Our target was a bacterial protein containing a PIN domain. The site ran across several helices and their neighbouring loops, where hydrophobic side chains lay among acidic ones.

The target sequence was: MANDAARGTLVDSNVLIDLFTEDPTWCAWSFDRLAAAADRGPLLINHVIYAEVSVRFTRYEDLEEALGRDAFLRAELPWTAAFLAGKCFLGYRSRGGTKTSPLPDFFIGAHAAVMKLPLLTRDTARYRTYFPTVELITPES

We started from this 91-residue minibinder: INMKRVRLQMAGIRAHRFALDVPEEDYEAYIRRVYAVIAEHVEGPARERLERLRDEGLARLRASGSPAERRRALVDALRAGFHHALDNMPD

Predicted starting complex, target first:
């Protein structure tokens, strides 16, 4: 059964974007941390992450080639994670947040929280505030 | 988006992911296979240096006495090759 399977790492869109766009500050960091996570278990993305990365690609075929068929597990966002994302958005609004709909970060953080996955990300502030139990893999880690 | 570089970056990520499934008796063959793929992305002195990195990785693997040490040697050999190639690809 899956309880002995290596636990995956959920990969935030900024890590992939920095890699694919060859960000002069973060590209090498993204590569190293993706490789390190791949050494320990599967790399996961979801539809929200896919959508955010897709903004940087003109052609569907190029994005599909970049992601490949065997580098990432494409995981479904659990319904309980979607519910949690909505609740965390209410907390964001109560702290004075001005966005009128849940942000991608809330779905991504909630997915990691519900599935107890480490989250590989460059940008930590919102995840630490709203998903404090999620293990973050970050530049400060 | 430079797709030539993306292909090499993702070859690296896949090599690390697939390494989880490589049995220990196949580590040397796997390093050689991965380095053959990397070699197609570099030329000249960078390719000669890549060959030395491969040989260093194989030597470390052969000198490693425990399964954990051999695993680290495999992983480090993969990282060294892809880092070298990404830093030295022709324009």
């Amino acid at each position: 059964m899956a309880n002995d399977a290596a636990r995956g790492t959920l990969v935030d869109s900024n890590v992939l974007i920095d890699l694919f766009t060859e960000d002069p500050t973060w590209c090498a960091w993204s590569f190293d941390r993706l490789a390190a996570a791949a050494d320990r278990g599967p790399l996961l993305i979801n539809h929200v992450i896919y959508a955010e990365v897709s903004v940087r690609f003109t052609r569907y075929e190029d994005l599909e080639e970049a992601l490949g068929r065997d580098a990432f597990l494409r995981a479904e966002l659990p319904w309980t994670a979607a519910f949690l994302a909505g609740k965390c958005f209410l907390g964001y609004r109560s702290r004075g947040g001005t966005k009128t709909s849940p942000l991608p970060d809330f779905f991504i953080g909630a997915h990691a929280a519900v599935m107890k996955l480490p989250l590989l990300t460059r940008d930590t502030a919102r995840y630490r505030t709203y998903f404090p139990t999620v293990e973050l893999i970050t530049p400060e880690s | 988006i430079n797709m030539k570089r993306v292909r090499l970056q993702m070859a690296g990520i896949r090599a690390h992911r697939f390494a989880l499934d490589v049995p220990e008796e196949d580590y040397e063959a796997y390093i050689r296979r991965v380095y053959a793929v990397i070699a197609e992305h570099v030329e000249g002195p960078a390719r000669e240096r890549l060959e030395r990195l491969r040989d260093e990785g194989l030597a470390r693997l052969r000198a490693s006495g425990s399964p954990a040490e051999r695993r680290r040697a495999l992983v480090d050999a993969l990282r060294a090759g892809f880092h070298h190639a990404l830093d030295n690809m022709p324009d």

All structures and binding effects here were computed, and would need experiments to confirm them.

The binder met the site with helices 1 and 4. On helix 1, V6, M10 and I13 covered hydrophobic target residues, including F20, F31 and F72, while R5 and R7 formed salt bridges to the target's E22 and E65. Helix 4 lay against target F31, D32 and D39. This design was our initial lead.

The first mutant carried R14E and L20G on helix 1, which made it a poorer predicted binder. Glycine gave up the leucine's contacts with target D39 and R40, and the glutamate landed beside target D70. Lost packing or charge repulsion could have been responsible, but the pair did not separate them.

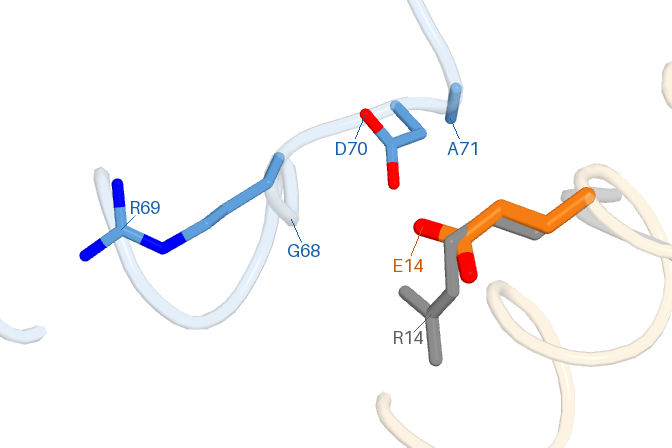
R14E is shown near target D70 and A71, with the old side chain gray, the new one orange and target residues blue. Only one of the repeated predictions is pictured each time, with dashes for its possible hydrogen bonds; some don't hold up in repeat predictions, and the text doesn't count them.

When R5Q, Q9N and I13L were applied to helix 1, predicted binding fell sharply. The original residues had paired with target E22, hydrogen-bonded to the backbone of L19, and rested on F31, L34 and A35. The mutant could not be placed reliably on the target, so there were no new contacts to interpret.

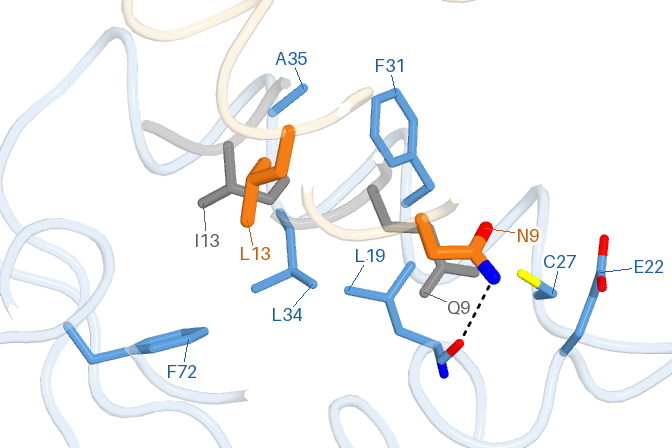
I13L and Q9N are shown with target L19, F31, L34 and A35.

Relative to the current lead, V75L on helix 4 was predicted to bind better. Leucine lay against target D39 as valine had, and the binder's R79 gained contact with target A35. Perhaps the helix settled more snugly. We carried V75L forward.

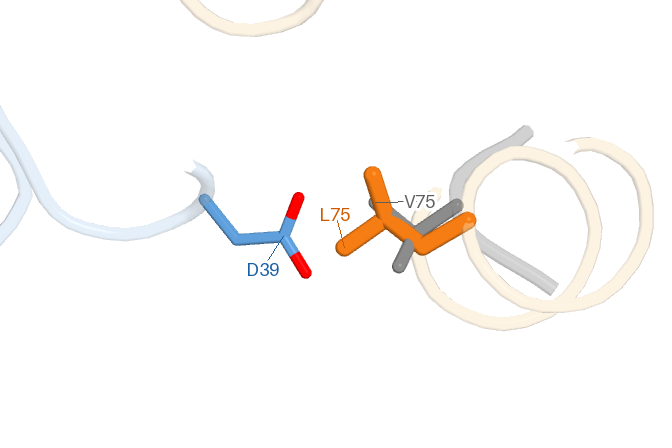
V75L is shown beside target D39.

Together, Q9E, R14M and R71L made a far poorer binder in the prediction. Glutamate still touched target L19 but lost the backbone hydrogen bond, which its carboxylate could not donate. Methionine remained beside target D70 without a positive charge, and position 71 lost a faint contact with target D39. The polar losses on helix 1 seemed the likelier causes.

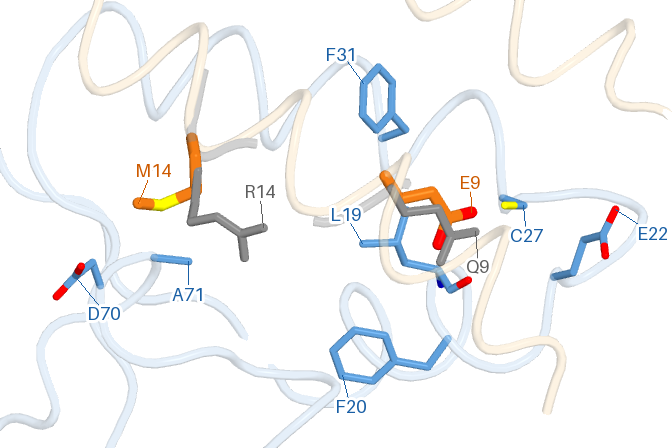
Q9E and R14M are shown with target L19, F31, D70 and A71.

With L75D applied, computed binding went down. The aspartate sat close to target D39, so like charges probably repelled. The binder's R79 also lost its salt bridge to target D32 and its contact with A35.

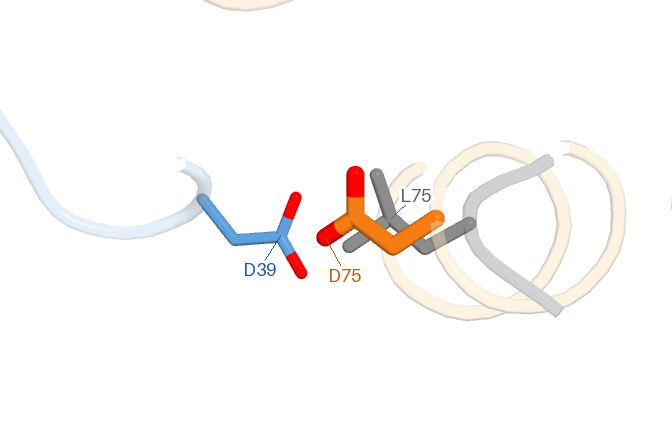
L75D is shown beside target D39.

The mutant combining F18R, L20A and H83S was expected to bind better than the current lead. All three positions loosened their hold: arginine only grazed target D70, alanine let go of D39 through G41, and serine lost the hydrogen bond to D32. However, the binder's R14 gained a salt bridge to target D70, and its R17 a hydrogen bond to the backbone of target A38. Those gains may have outweighed the losses, though no single substitution could take the credit. We kept all three.

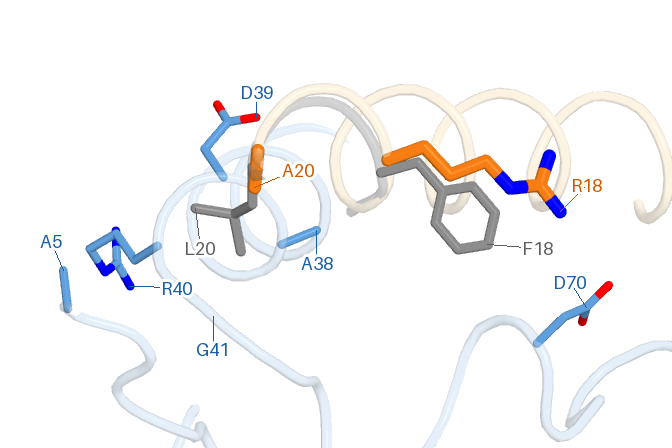
L20A and F18R are shown with target D39, R40, G41 and D70.

On helix 4, R71Y made the design a poorer predicted binder. Arginine had held no lasting contact, and tyrosine merely brushed target D39, so the contacts did not explain the drop.

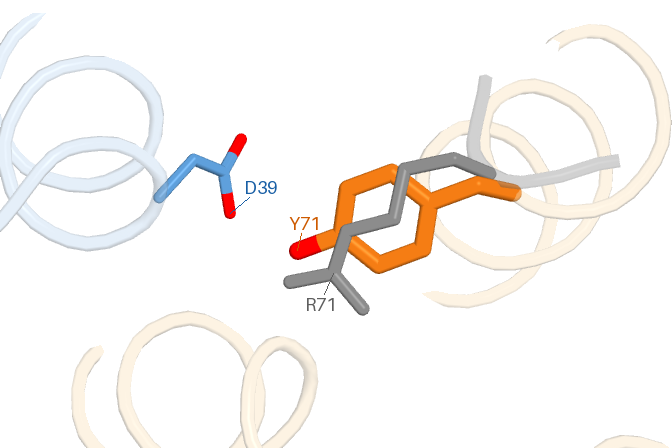
R71Y is shown near target D39.

When R7E and R14H went into helix 1, modelled binding dropped steeply. The arginines had formed salt bridges to target E65 and D70, and neither replacement stayed in contact. That suggested these acidic residues were best met by long, positive side chains.

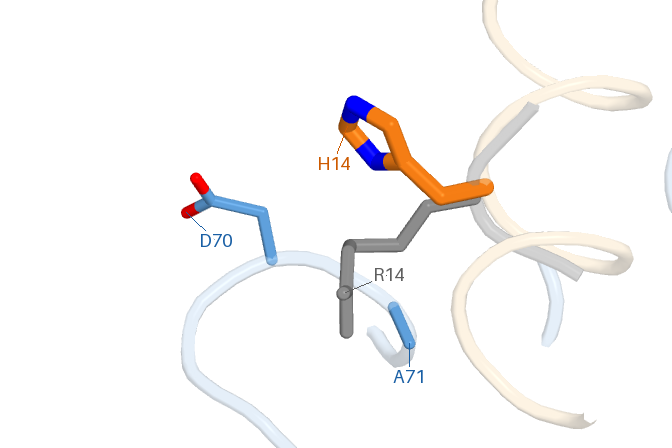
R14H is shown with target D70 and A71.

Against the current lead, N2K, H16N and R79L together were predicted to bind much worse. Lysine, in the opening loop, gained a salt bridge to target E22. But asparagine lost the histidine's hydrogen bond to target D39, and leucine gave up salt bridges to target D32 and D39. A new bridge from the binder's R71 to D39 apparently could not compensate.

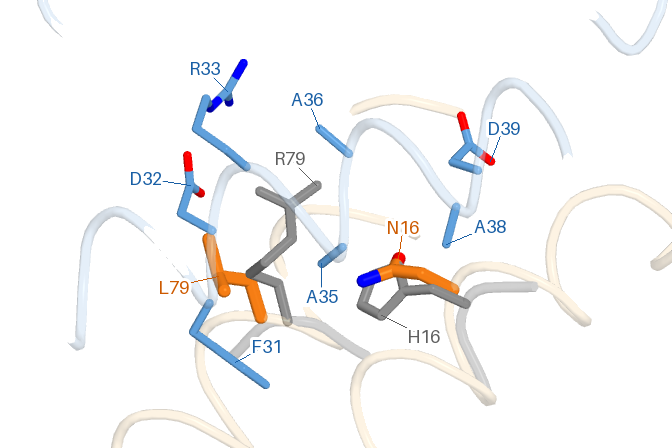
R79L and H16N are shown with target F31, D32, A35 and D39.

R5F with Q9A made a better predicted binder. Phenylalanine traded the salt bridge to target E22 for broader packing across L19, E22 and C27. Alanine, a helical turn away, lost the backbone hydrogen bond but still touched target L19. A plausible reading was that the small residue left room for the ring. Both joined the current lead.

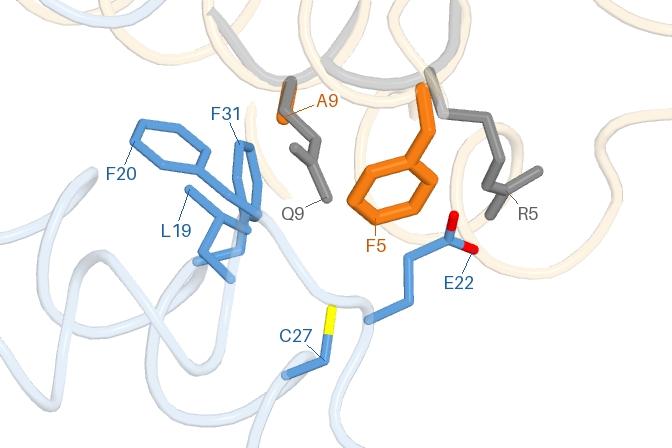
Q9A and R5F are shown with target L19, E22 and C27.

With A9L alone, expected binding went down. Leucine touched target L19 as alanine had, but the binder's F5 lost its own contact there. The larger side chain appeared to crowd its neighbour.

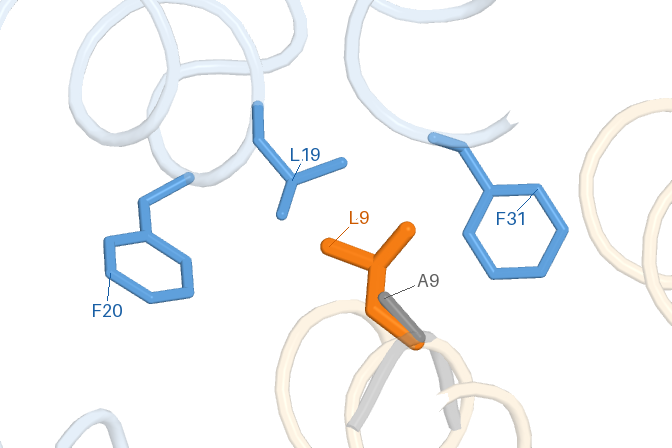
A9L is shown with target L19, F20 and F31.

The mutant with A9F and I13V was computed to bind far worse than the current lead. The new ring spread over target L19, C27 and F31, while the binder's F5 lost L19 and C27. Valine only skimmed the patch around target F31 and L34 where isoleucine had nestled. Crowding at one position and underfilling at the other probably combined.

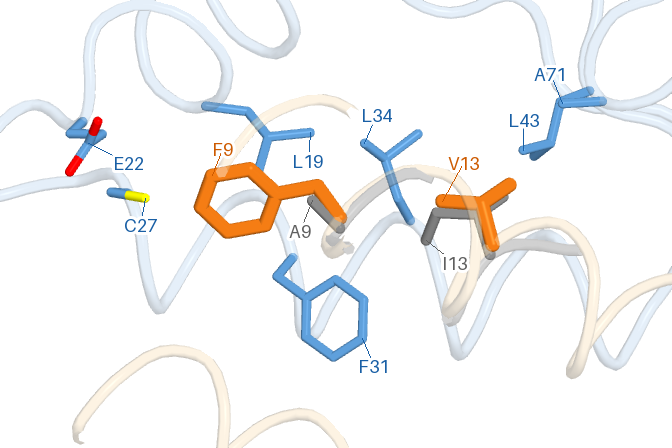
I13V and A9F are shown with target L19, C27, F31 and L34.

L75P and L86M, both on helix 4, made a roughly equivalent binder in the prediction. Proline kept the contact with target D39, and methionine kept the one with target F31. Proline often strains a helix, but the pair showed no net cost. The current lead stayed as it was.

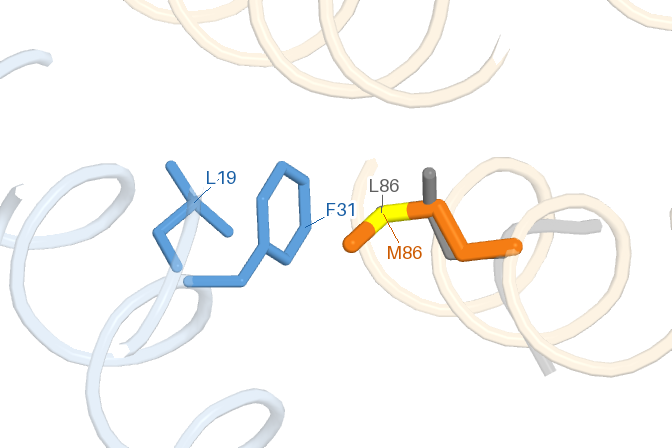
L86M is shown with target L19 and F31.

When F5R and S83H restored two starting residues, predicted binding declined. The salt bridge to target E22 and the hydrogen bond to D32 returned, but the ring's packing on L19 and C27 disappeared, and the binder's H16 lost target D39. The recovered polar bonds were apparently worth less than what went missing.

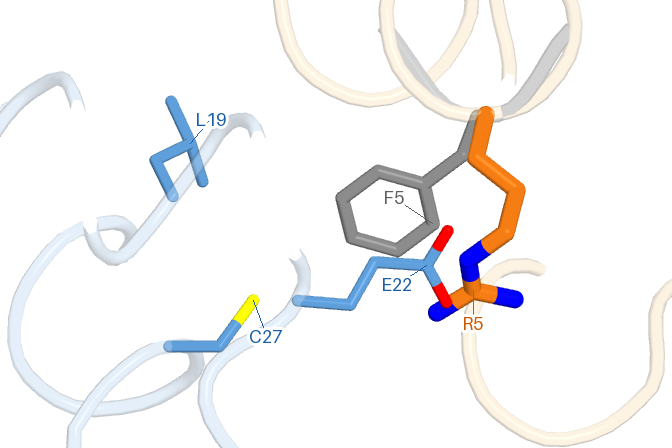
F5R is shown with target L19, E22 and C27.

Compared with the current lead, R17H on helix 1 was expected to bind worse. Arginine had hydrogen-bonded to the backbone of target A38 and lain along G41 and P42. Histidine only grazed A38 and G41, probably for lack of reach, and the binder's R14 lost its bridge to target D70.

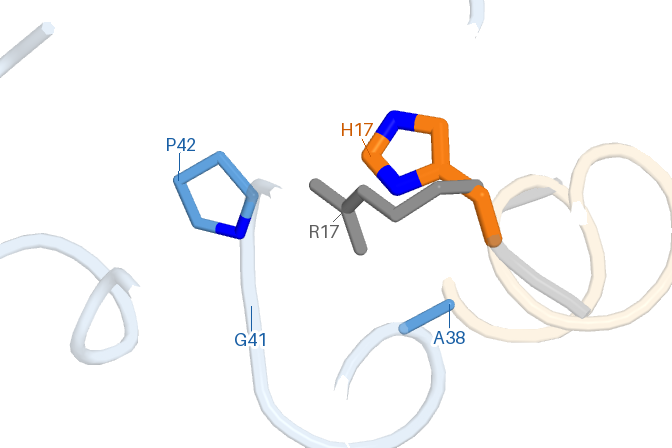
R17H is shown with target A38, G41 and P42.

I1Y and I13F made a poorer modelled binder. Tyrosine kept the same target partners, F20, T21, R56 and F57, and phenylalanine added target L19 and L43. Yet the binder's M3, R7 and R14 lost interactions with target D62, E65 and D70, respectively. Extra bulk may have shifted helix 1.

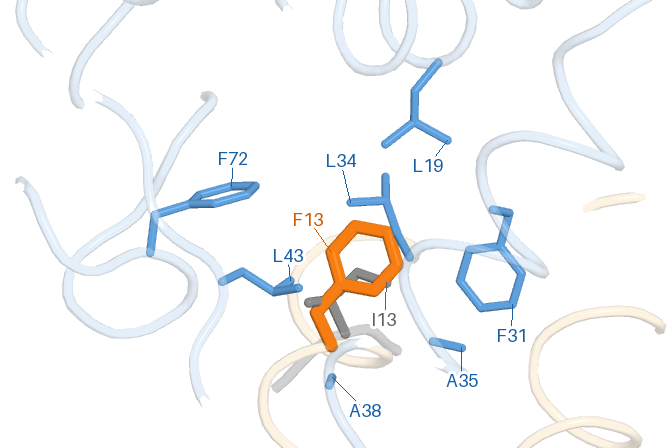
I13F is shown with target L19, F31, L34, A35 and L43.

Once I1T, F5G and I13V were applied, computed binding fell a long way. Threonine just brushed target F20 and R56, glycine offered only a backbone hydrogen bond to target E22, and valine lost target A35. All three reduced hydrophobic surface, which likely accounted for the fall.

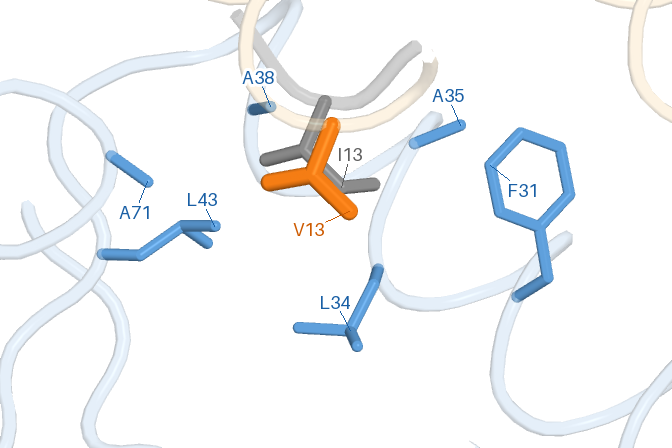
I13V is shown with target F31, L34 and A35.

The mutant carrying A9M, A80P and S83G was predicted to bind worse than the current lead. Methionine reached target F31, but the binder's F5 again lost target L19. Proline and glycine made no lasting contacts and may have unsettled helix 4, where L86 came away from target F31.

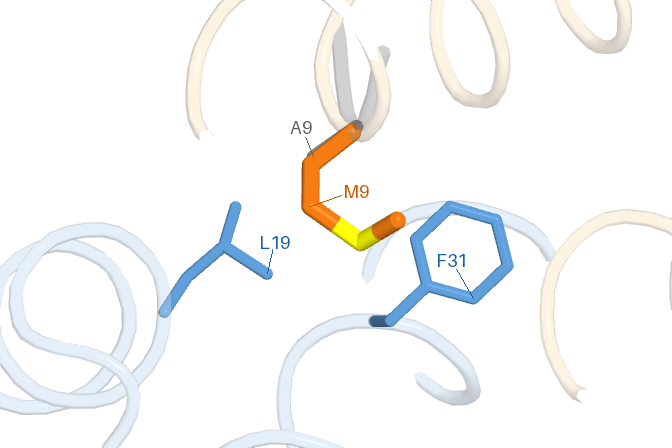
A9M is shown with target L19 and F31.

N2Y, A9L and R17Q made a much poorer predicted binder. Tyrosine lost a faint contact with target E22, and with leucine at position 9, the binder's F5 once more left target L19. Glutamine hydrogen-bonded to the backbone of target A71, abandoning A38, G41 and P42. Since A9L alone had cost less, the other substitutions probably added to the loss.

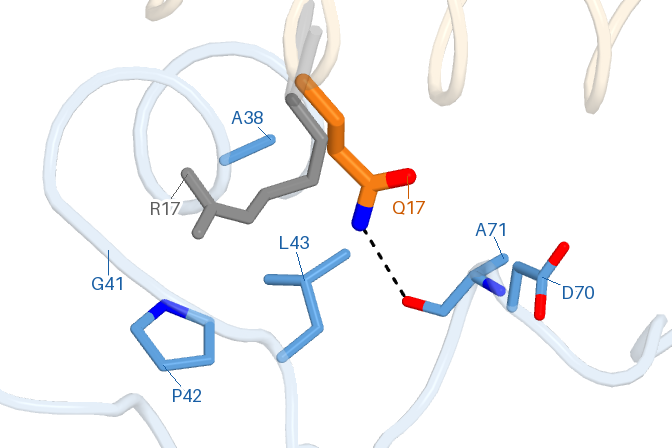
R17Q is shown with target A38, G41, P42 and A71.

The best design overall therefore carried R5F, Q9A, F18R, L20A, V75L and H83S, and was predicted to bind far better than the start.

Its sequence was: INMKFVRLAMAGIRAHRRAADVPEEDYEAYIRRVYAVIAEHVEGPARERLERLRDEGLARLRASGSPAERRRALLDALRAGFSHALDNMPD

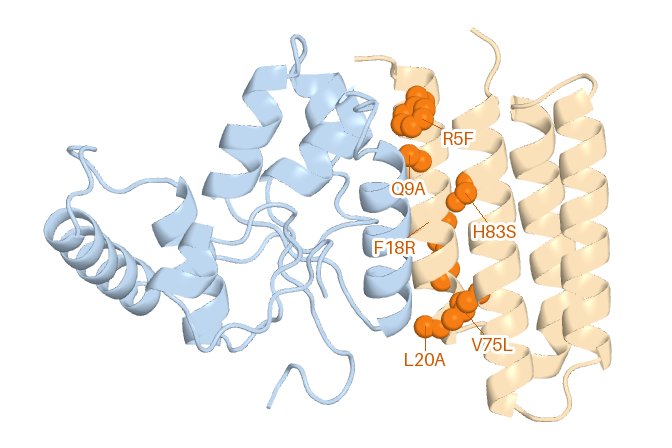
The whole final complex is shown with the target pale blue, the binder pale orange and the side chains that differ from the start as orange spheres.

So what did this target want? The predictions favored a hydrophobic stripe along helix 1 and the loop before it. The binder's I1, V6 and M10 covered target F20, although the last two were never varied. An aromatic ring at position 5 worked with a small alanine at 9 over target L19, and isoleucine at 13 suited target F31, L34 and A35, though its alternatives came only in combinations.

Around that stripe, the predictions favored arginines at binder positions 7, 14 and 79 for the target's acids, histidine at 16 for target D39, and arginine at 17 for the backbone of target A38. On helix 4, they favored a nonpolar residue such as leucine at 75, with hydrophobic side chains at 82 and 86 against target F31. The things to avoid were acidic residues facing the target's acids, shorter replacements for the contacting arginines, a thinner hydrophobic stripe, and bulk at position 9 beside the ring.